# Reading a nanobody interface one mutation at a time

The target is an ABM domain-containing protein from a Dehalococcoidia bacterium.

Target sequence: MPTTLWRLKVAADKQAEFERLTSQLVRDVAENEPESIFEYRRGVEDPLTYVLFLSFDDEQAFQRYSTADYHTGASGQIMECLAEAPVPDELERF

Starting nanobody, numbered sequentially along the chain: EVQLVESGGGVVQPGGSLRLSCVASRIISRLELMAWYRQTPGNQRDWLATITRRGKTFYADSVKGRFTVSRDNAKNTVYLQMNSLRPEDTALYYCRDLIRGYWGQGTLVTVSS

Co-folded model of the target and the binder:
């Protein structure tokens, strides 16, 4: 069950665009991988900080998502909104 | 399925330069977020640099100004140009597909007088 937590820092002048792109990506993932967990949260104290929690049923589902056009098209634009390197943490169920 | 193969490591004197390559087995246009790490014995892998598909770059403070990450999408290749090398840069260097979580096998860089 591939599970990753992403920590993201968004450039202040790109926040609206980041939220637009990520909101659309969430909808696309829900449509294409309905059994996945794919959720963004914005920091309360620092609203330019975001967390993405994603989890897919198996490696095959994760590979479908990771290579899908709706993801690869959106992810490039999302990365352009970042002020700092995105930080992944791979997680496992306990 | 993505396989990543690093090359370009070797032995170099302090102050020297090396260029590492990471070749992907699939069309690199789908490699959205690629990074370089290094590891010394007994330690965790340290992040060095990240490059996006469109060429935006990020660097760790320890290598900023000395290392440059770049990519050639036509060749499915990501590069790490390492200048002004120091003995503390001696390590096994890895490329990583951050989105998919895949690692290469690593290429050894030794900086010794």
């Amino acid at each position: 069950m591939p599970t990753t937590l992403w920590r993201l820092k968004v450039a202040a002048d790109k926040q609206a665009e980041f939220e637009r792109l990520t909101s659309q990506l969430v909808r696309d993932v829900a449509e294409n991988e309905p059994e996945s967990i794919f959720e963004y949260r914005r920091g309360v104290e620092d609203p330019l900080t975001y967390v993405l929690f994603l989890s897919f049923d198996d490696e095959q589902a994760f590979q479908r998502y990771s290579t899908a056009d709706y993801h690869t098209g959106a992810s490039g634009q999302i990365m352009e909104c970042l002020a700092e390197a995105p930080v992944p943490d791979e997680l496992e169920r306990f | 399925e993505v396989q990543l193969v690093e090359s370009g490591g070797g032995v170099v004197q302090p102050g020297g330069s090396l260029r590492l390559s990471c070749v992907a087995s699939r069309i690199i246009s789908r490699l959205e977020l690629m990074a370089w790490y290094r590891q010394t014995p007994g330690n965790q892998r340290d992040w060095l640099a990240t490059i996006t598909r469109r060429g935006k770059t990020f660097y760790a403070d320890s290598v900023k100004g000395r290392f440059t990450v770049s990519r050639d999408n036509a060749k499915n290749t990501v590069y790490l140009q390492m200048n002004s090398l120091r003995p503390e840069d001696t390590a096994l260097y890895y490329c990583r597909d951050l989105i998919r979580g895949y690692w290469g096998q690593g290429t050894l860089v030794t900086v010794s007088s």

All structures and binding outcomes here are predictions from a computer model, and none has been measured.

## 1. What does p.Leu98Gln do in CDR3?

Predicted affinity rises. The binder's Leu98 only grazes the target's Trp6 and Pro88, whereas glutamine settles against Pro88. A polar amide may suit this spot better than a loosely engaged leucine, though the contacts offer only a thin explanation. This design becomes the parent, the basis for further mutations.

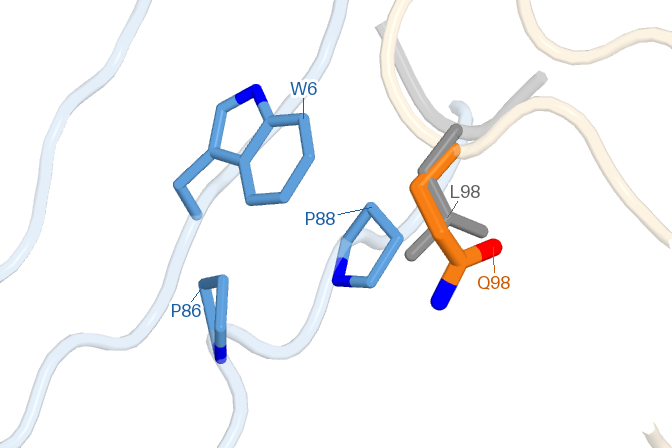
The p.Leu98Gln mutation near target Trp6, Pro86 and Pro88, with the old side chain gray, the new one orange and target residues blue. Each close-up shows one of several predicted models, with close polar atoms joined by dashes; only those that persist from model to model count as bonds in the text.

## 2. How does p.Ile99Phe fare next door?

The modelled interface improves. Isoleucine rests against the target's Trp6 alone. Phenylalanine keeps that contact, reaches His71, Ser75 and Met79, and adds a backbone hydrogen bond to Ser66. The broad ring probably fills this partly aromatic surface more completely, and it is carried forward.

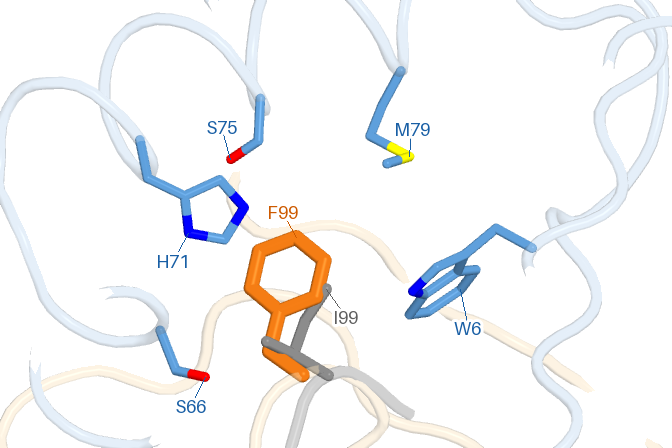
Binder mutation p.Ile99Phe with target Trp6, Ser66, His71, Ser75 and Met79.

## 3. What follows from p.Leu33Pro in CDR1?

The variant is a far poorer predicted binder. Leucine spans the target's Trp6, Met79 and Pro86, but proline retains only Met79, and the binder's neighboring Glu32 loses touch with target Thr72. Shorter reach and a constrained backbone could both contribute. Leucine stays.

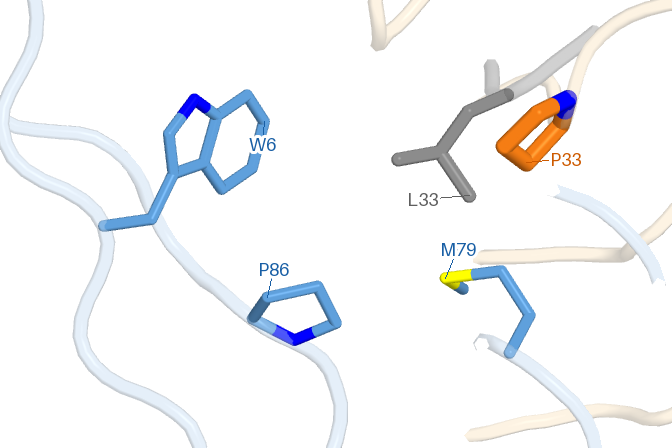
Binder mutation p.Leu33Pro beside target Trp6, Met79 and Pro86.

## 4. Does a larger ring, p.Tyr102Trp, matter in CDR3?

Predicted affinity is about the same. Both residues hydrogen-bond to the target's Gln63, and tryptophan also leans against it. Other contacts come and go without a net benefit, so the parent keeps tyrosine.

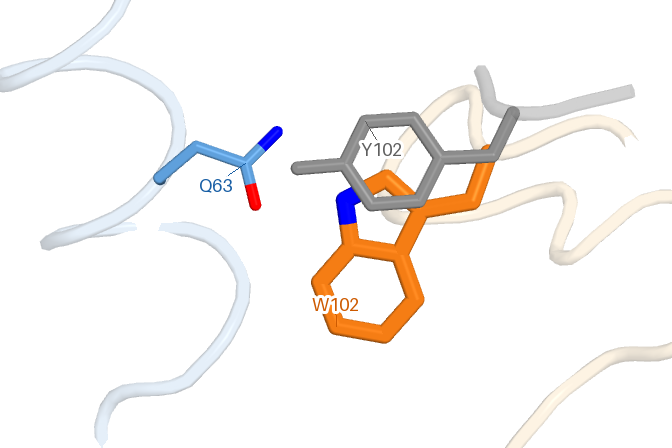
Binder mutation p.Tyr102Trp next to target Gln63.

## 5. What happens with p.Arg96Phe in CDR3?

The modelled interface deteriorates sharply. The binder's Arg96 forms a salt bridge with the target's Glu90, which an uncharged ring cannot reproduce. The model finds no reliable placement for the variant, so blaming the lost charge or the ring's shape is inference. Arginine remains.

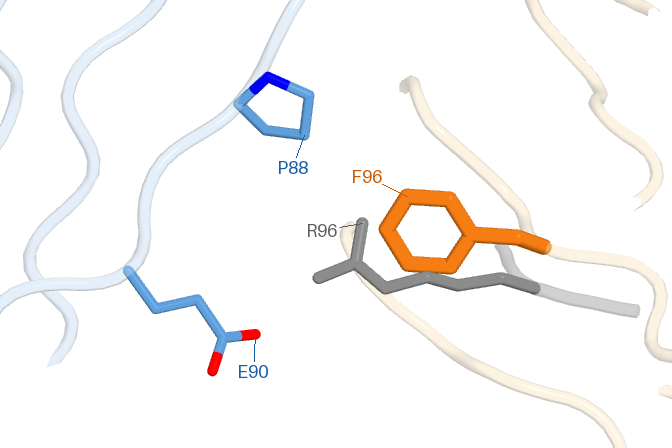
Binder mutation p.Arg96Phe near target Pro88 and Glu90.

## 6. And p.Lys56Tyr in CDR2?

This mutation is expected to reduce affinity greatly. Lysine lies along the target's Glu80 and hydrogen-bonds to the backbone of Met79, Glu80 and Leu82, where a helix ends. An ammonium group suits such a cluster of carbonyls, and one hydroxyl on a rigid ring probably cannot replace it. The variant's binding position is uncertain, and lysine is kept.

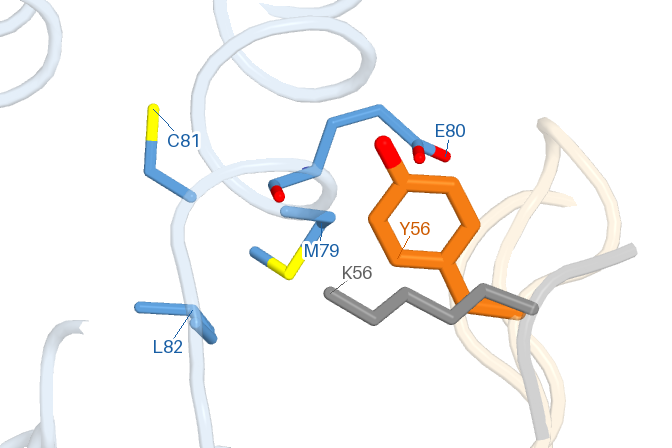
The p.Lys56Tyr variant overlaid on the parent's pose, with target Met79, Glu80, Cys81 and Leu82.

## 7. What does p.Phe99Arg make of this CDR3 site?

The result is far inferior by the score. The parent's phenylalanine nestles among target Trp6, His71, Ser75 and Met79, while the arginine variant cannot be docked with confidence. Since isoleucine also trails phenylalanine, the site appears to prefer a broad, uncharged ring. The binder keeps Phe99.

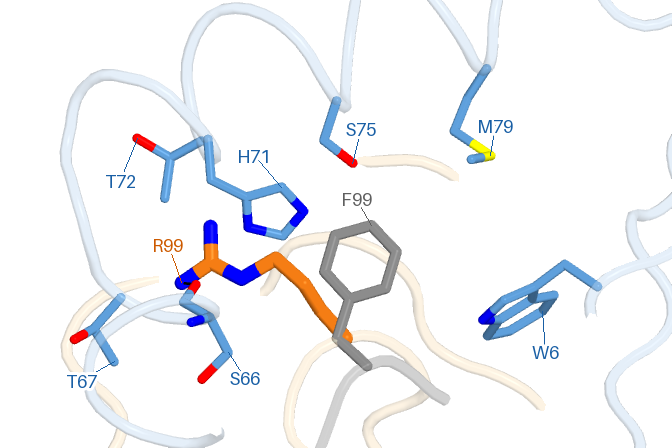
Binder mutation p.Phe99Arg among target Trp6, Ser66, Thr67, His71, Thr72, Ser75 and Met79.

## 8. What comes of shortening a CDR2 side chain with p.Arg54Ala?

Predicted affinity hardly moves. Arginine only brushes the target's Gly76 and Glu80, and alanine still skims Glu80, so there seems little to lose. The binder's Thr52 gains a hydrogen bond to Glu80 while its Lys56 loses one to the target's Met79 backbone. The parent stands.

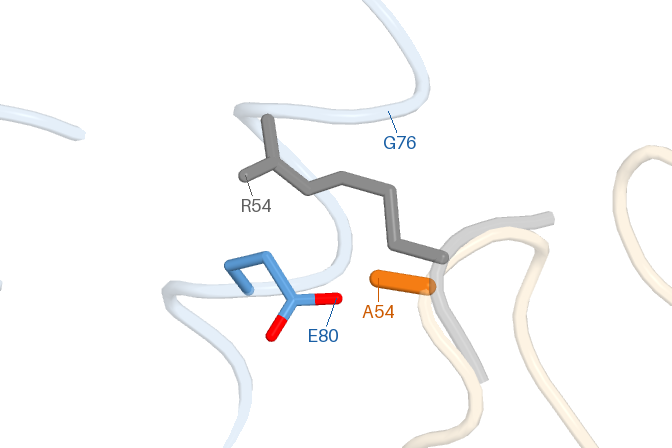
Binder mutation p.Arg54Ala near target Gly76 and Glu80.

## 9. Where does p.Phe58Trp take CDR2?

It yields a better predicted binder. Phenylalanine covers the target's Glu84 and Ala85. Tryptophan extends that coverage to Leu82 and Pro86 and hydrogen-bonds to the Ala83 backbone. Indole offers both a wider face and an NH donor, which plausibly suits this target loop. This design is the new parent.

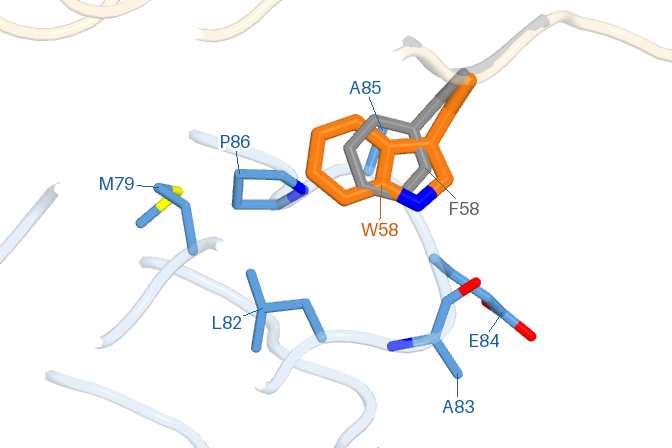
Binder mutation p.Phe58Trp with target Met79 and the loop from Leu82 to Pro86.

## 10. How does a small side chain, p.Arg96Val, behave in CDR3?

Predicted affinity falls. The salt bridge to target Glu90 disappears, and valine finds no lasting partner. Contacts shift elsewhere too, with the binder's Phe99 and Arg100 losing backbone hydrogen bonds. Small and large hydrophobic replacements both fall short, suggesting that the charge pair matters, so arginine stays.

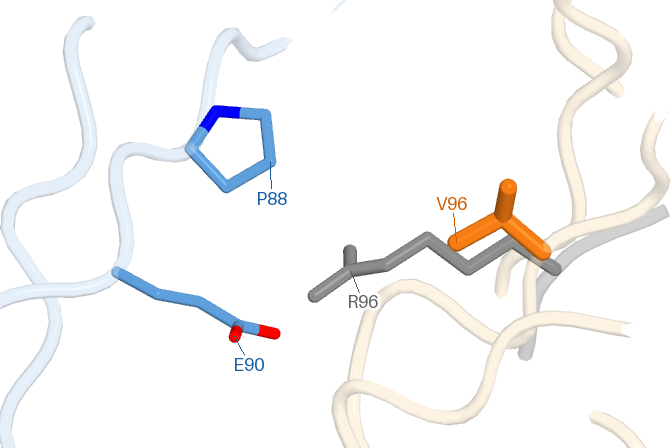
Binder mutation p.Arg96Val near target Pro88 and Glu90.

## 11. What about another CDR3 arginine, with p.Arg100Thr?

The two designs are comparable by the score. Threonine gives up arginine's packing against target Gln63 but preserves the backbone hydrogen bond to it, which needs no particular side chain. The binder's Tyr102 loses its own bond to that glutamine, and some packing appears elsewhere. The mutation is not adopted.

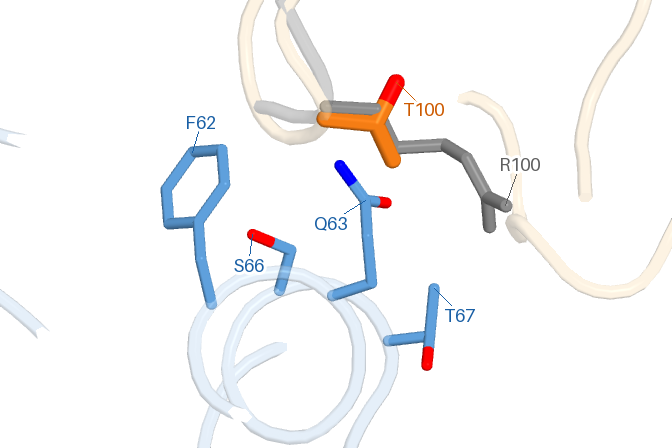
Binder mutation p.Arg100Thr beside target Phe62, Gln63, Ser66 and Thr67.

## 12. How does p.Arg54Ala fare now that the binder carries Trp58?

Again, predicted affinity is essentially unchanged. In this parent, arginine does rest against the target's Glu80, and alanine loosens that to a glancing touch. The contact apparently contributes little, and the parent carries on unaltered.

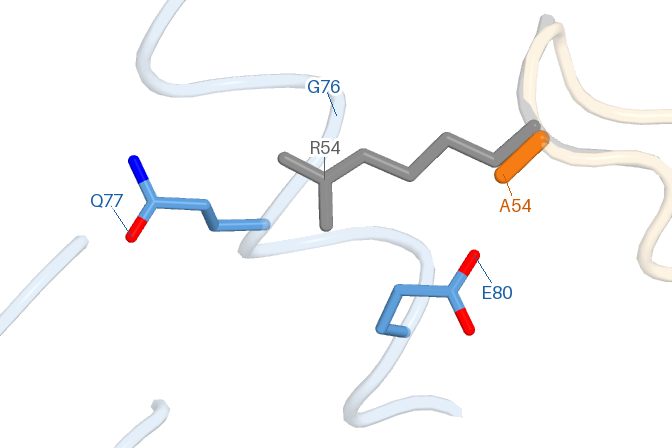
Binder mutation p.Arg54Ala with target Gly76, Gln77 and Glu80.

## 13. Does a hydrophobic residue, p.Arg100Leu, shift the balance?

The modelled interface holds level. Arginine's packing and backbone bond with target Gln63 give way to faint contacts with Phe62, Gln63, Ser66 and Thr67. Meanwhile, the binder's Leu33 and Phe99 pick up target Pro86 and Met79, respectively, which may compensate. Arginine is retained, though the position looks tolerant.

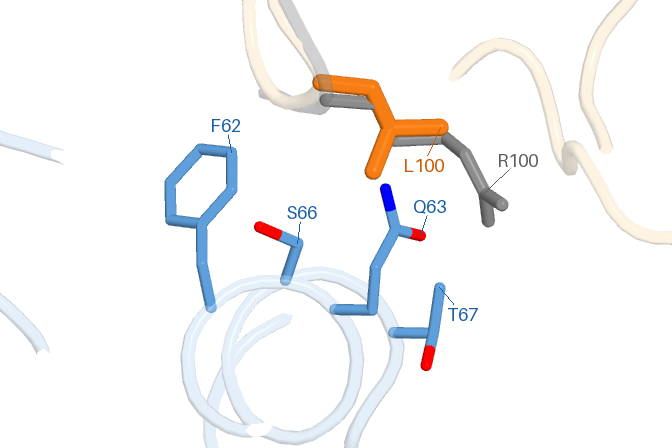
Binder mutation p.Arg100Leu beside target Phe62, Gln63, Ser66 and Thr67.

## 14. What happens when p.Tyr102Leu removes a ring?

The variant is about as good a predicted binder as its parent. Tyrosine's hydrogen bond and packing with target Gln63 vanish, and leucine makes no persistent contact, while the binder's Arg30 gains a hydrogen bond to target Thr72. With tryptophan also neutral, this position seems peripheral. Tyrosine stays.

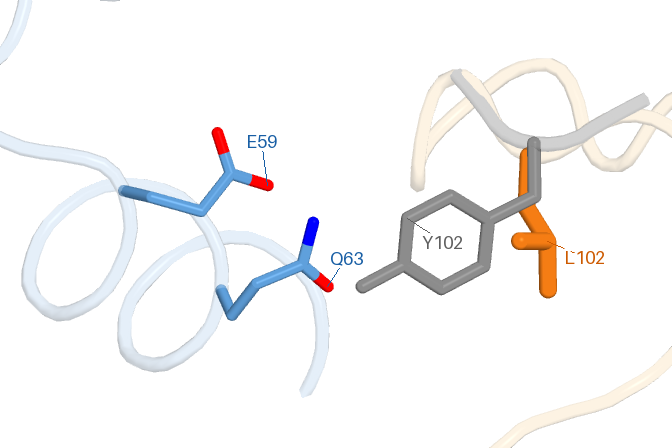
Binder mutation p.Tyr102Leu near target Glu59 and Gln63.

## 15. What is the effect of p.Trp58Ile in CDR2?

Predicted affinity drops steeply, and the model no longer settles on a trustworthy complex. Isoleucine has neither the flat face that tryptophan lays across target Leu82 to Pro86 nor a side-chain donor for the Ala83 backbone. With phenylalanine in between, the order suggests that aromatic area counts, perhaps helped by the hydrogen bond. Tryptophan is kept.

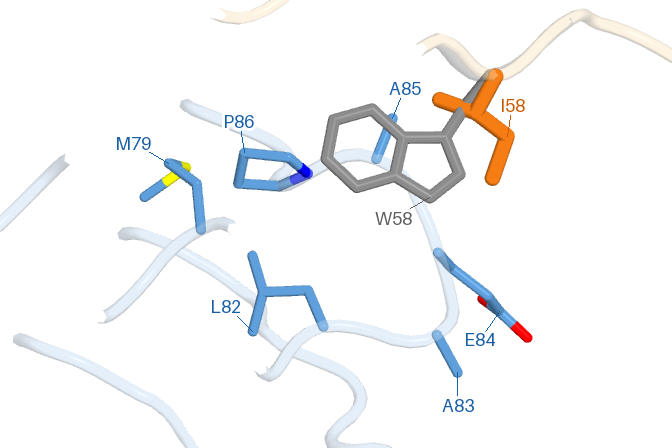
The p.Trp58Ile variant overlaid on the parent's pose, with target Met79 and Leu82 to Pro86.

## 16. What does exchanging one positive residue for another, p.Arg54Lys, do?

The modelled interface is neither better nor worse to any clear degree. Lysine lies against the target's Glu80 as arginine does, with some reshuffling of hydrogen bonds elsewhere. Since alanine serves equally well, neither length nor charge seems important here. The parent is unchanged.

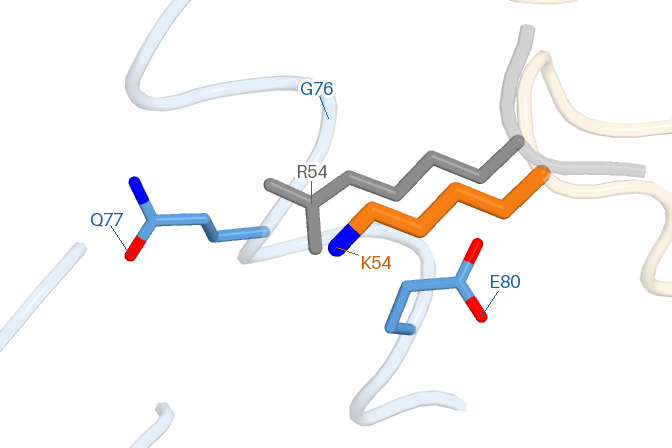
Binder mutation p.Arg54Lys with target Gly76, Gln77 and Glu80.

## 17. Does removing a CDR1 charge with p.Glu32Gln register?

Predicted affinity stays much the same. Glutamate and glutamine are similar in shape and both rest against the target's Thr72, so this contact probably does not depend on charge. Glutamate remains.

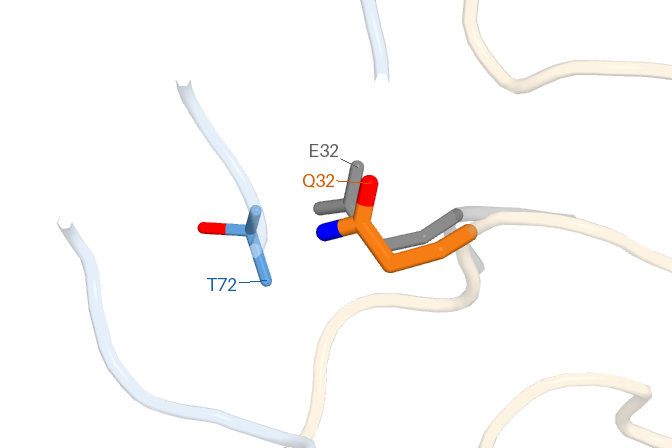
Binder mutation p.Glu32Gln next to target Thr72.

## What does this target want from a binder?

The best design is the parent from step 9, carrying p.Phe58Trp/p.Leu98Gln/p.Ile99Phe. It is a far better predicted binder than the starting nanobody, and its interface is modelled with confidence.

Final sequence: EVQLVESGGGVVQPGGSLRLSCVASRIISRLELMAWYRQTPGNQRDWLATITRRGKTWYADSVKGRFTVSRDNAKNTVYLQMNSLRPEDTALYYCRDQFRGYWGQGTLVTVSS

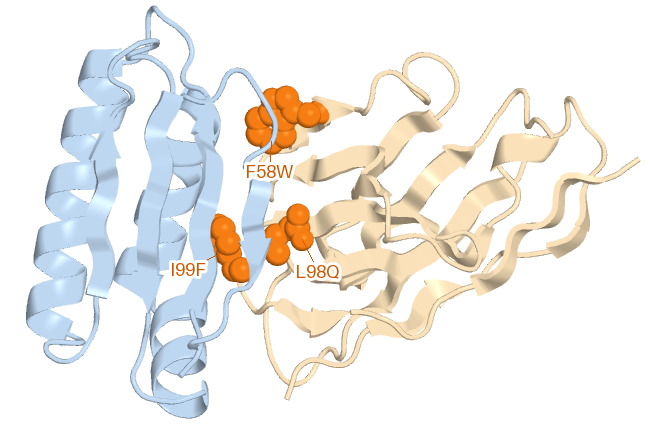
The final complex, with the target pale blue, the binder pale orange and the side chains that differ from the start as orange spheres.

The predictions favor two aromatic anchors on the binder: Trp58 across the target's Leu82 to Pro86 loop, and Phe99 against its Trp6, His71 and Ser75. They also favor two well-placed positive groups, Lys56 for the target backbone at Met79, Glu80 and Leu82, and Arg96 for target Glu90. The binder's Leu33 supplies hydrophobic contact with target Trp6 and Met79, and glutamine is preferred to leucine at binder position 98, for less evident reasons.

Binder positions 32, 54, 100 and 102 accept the replacements tried with little predicted effect, even though they touch the target. The changes to avoid, by these predictions, are proline at 33, tyrosine at 56, hydrophobic substitutes for the arginine at 96, and giving up the aromatic rings at 58 and 99.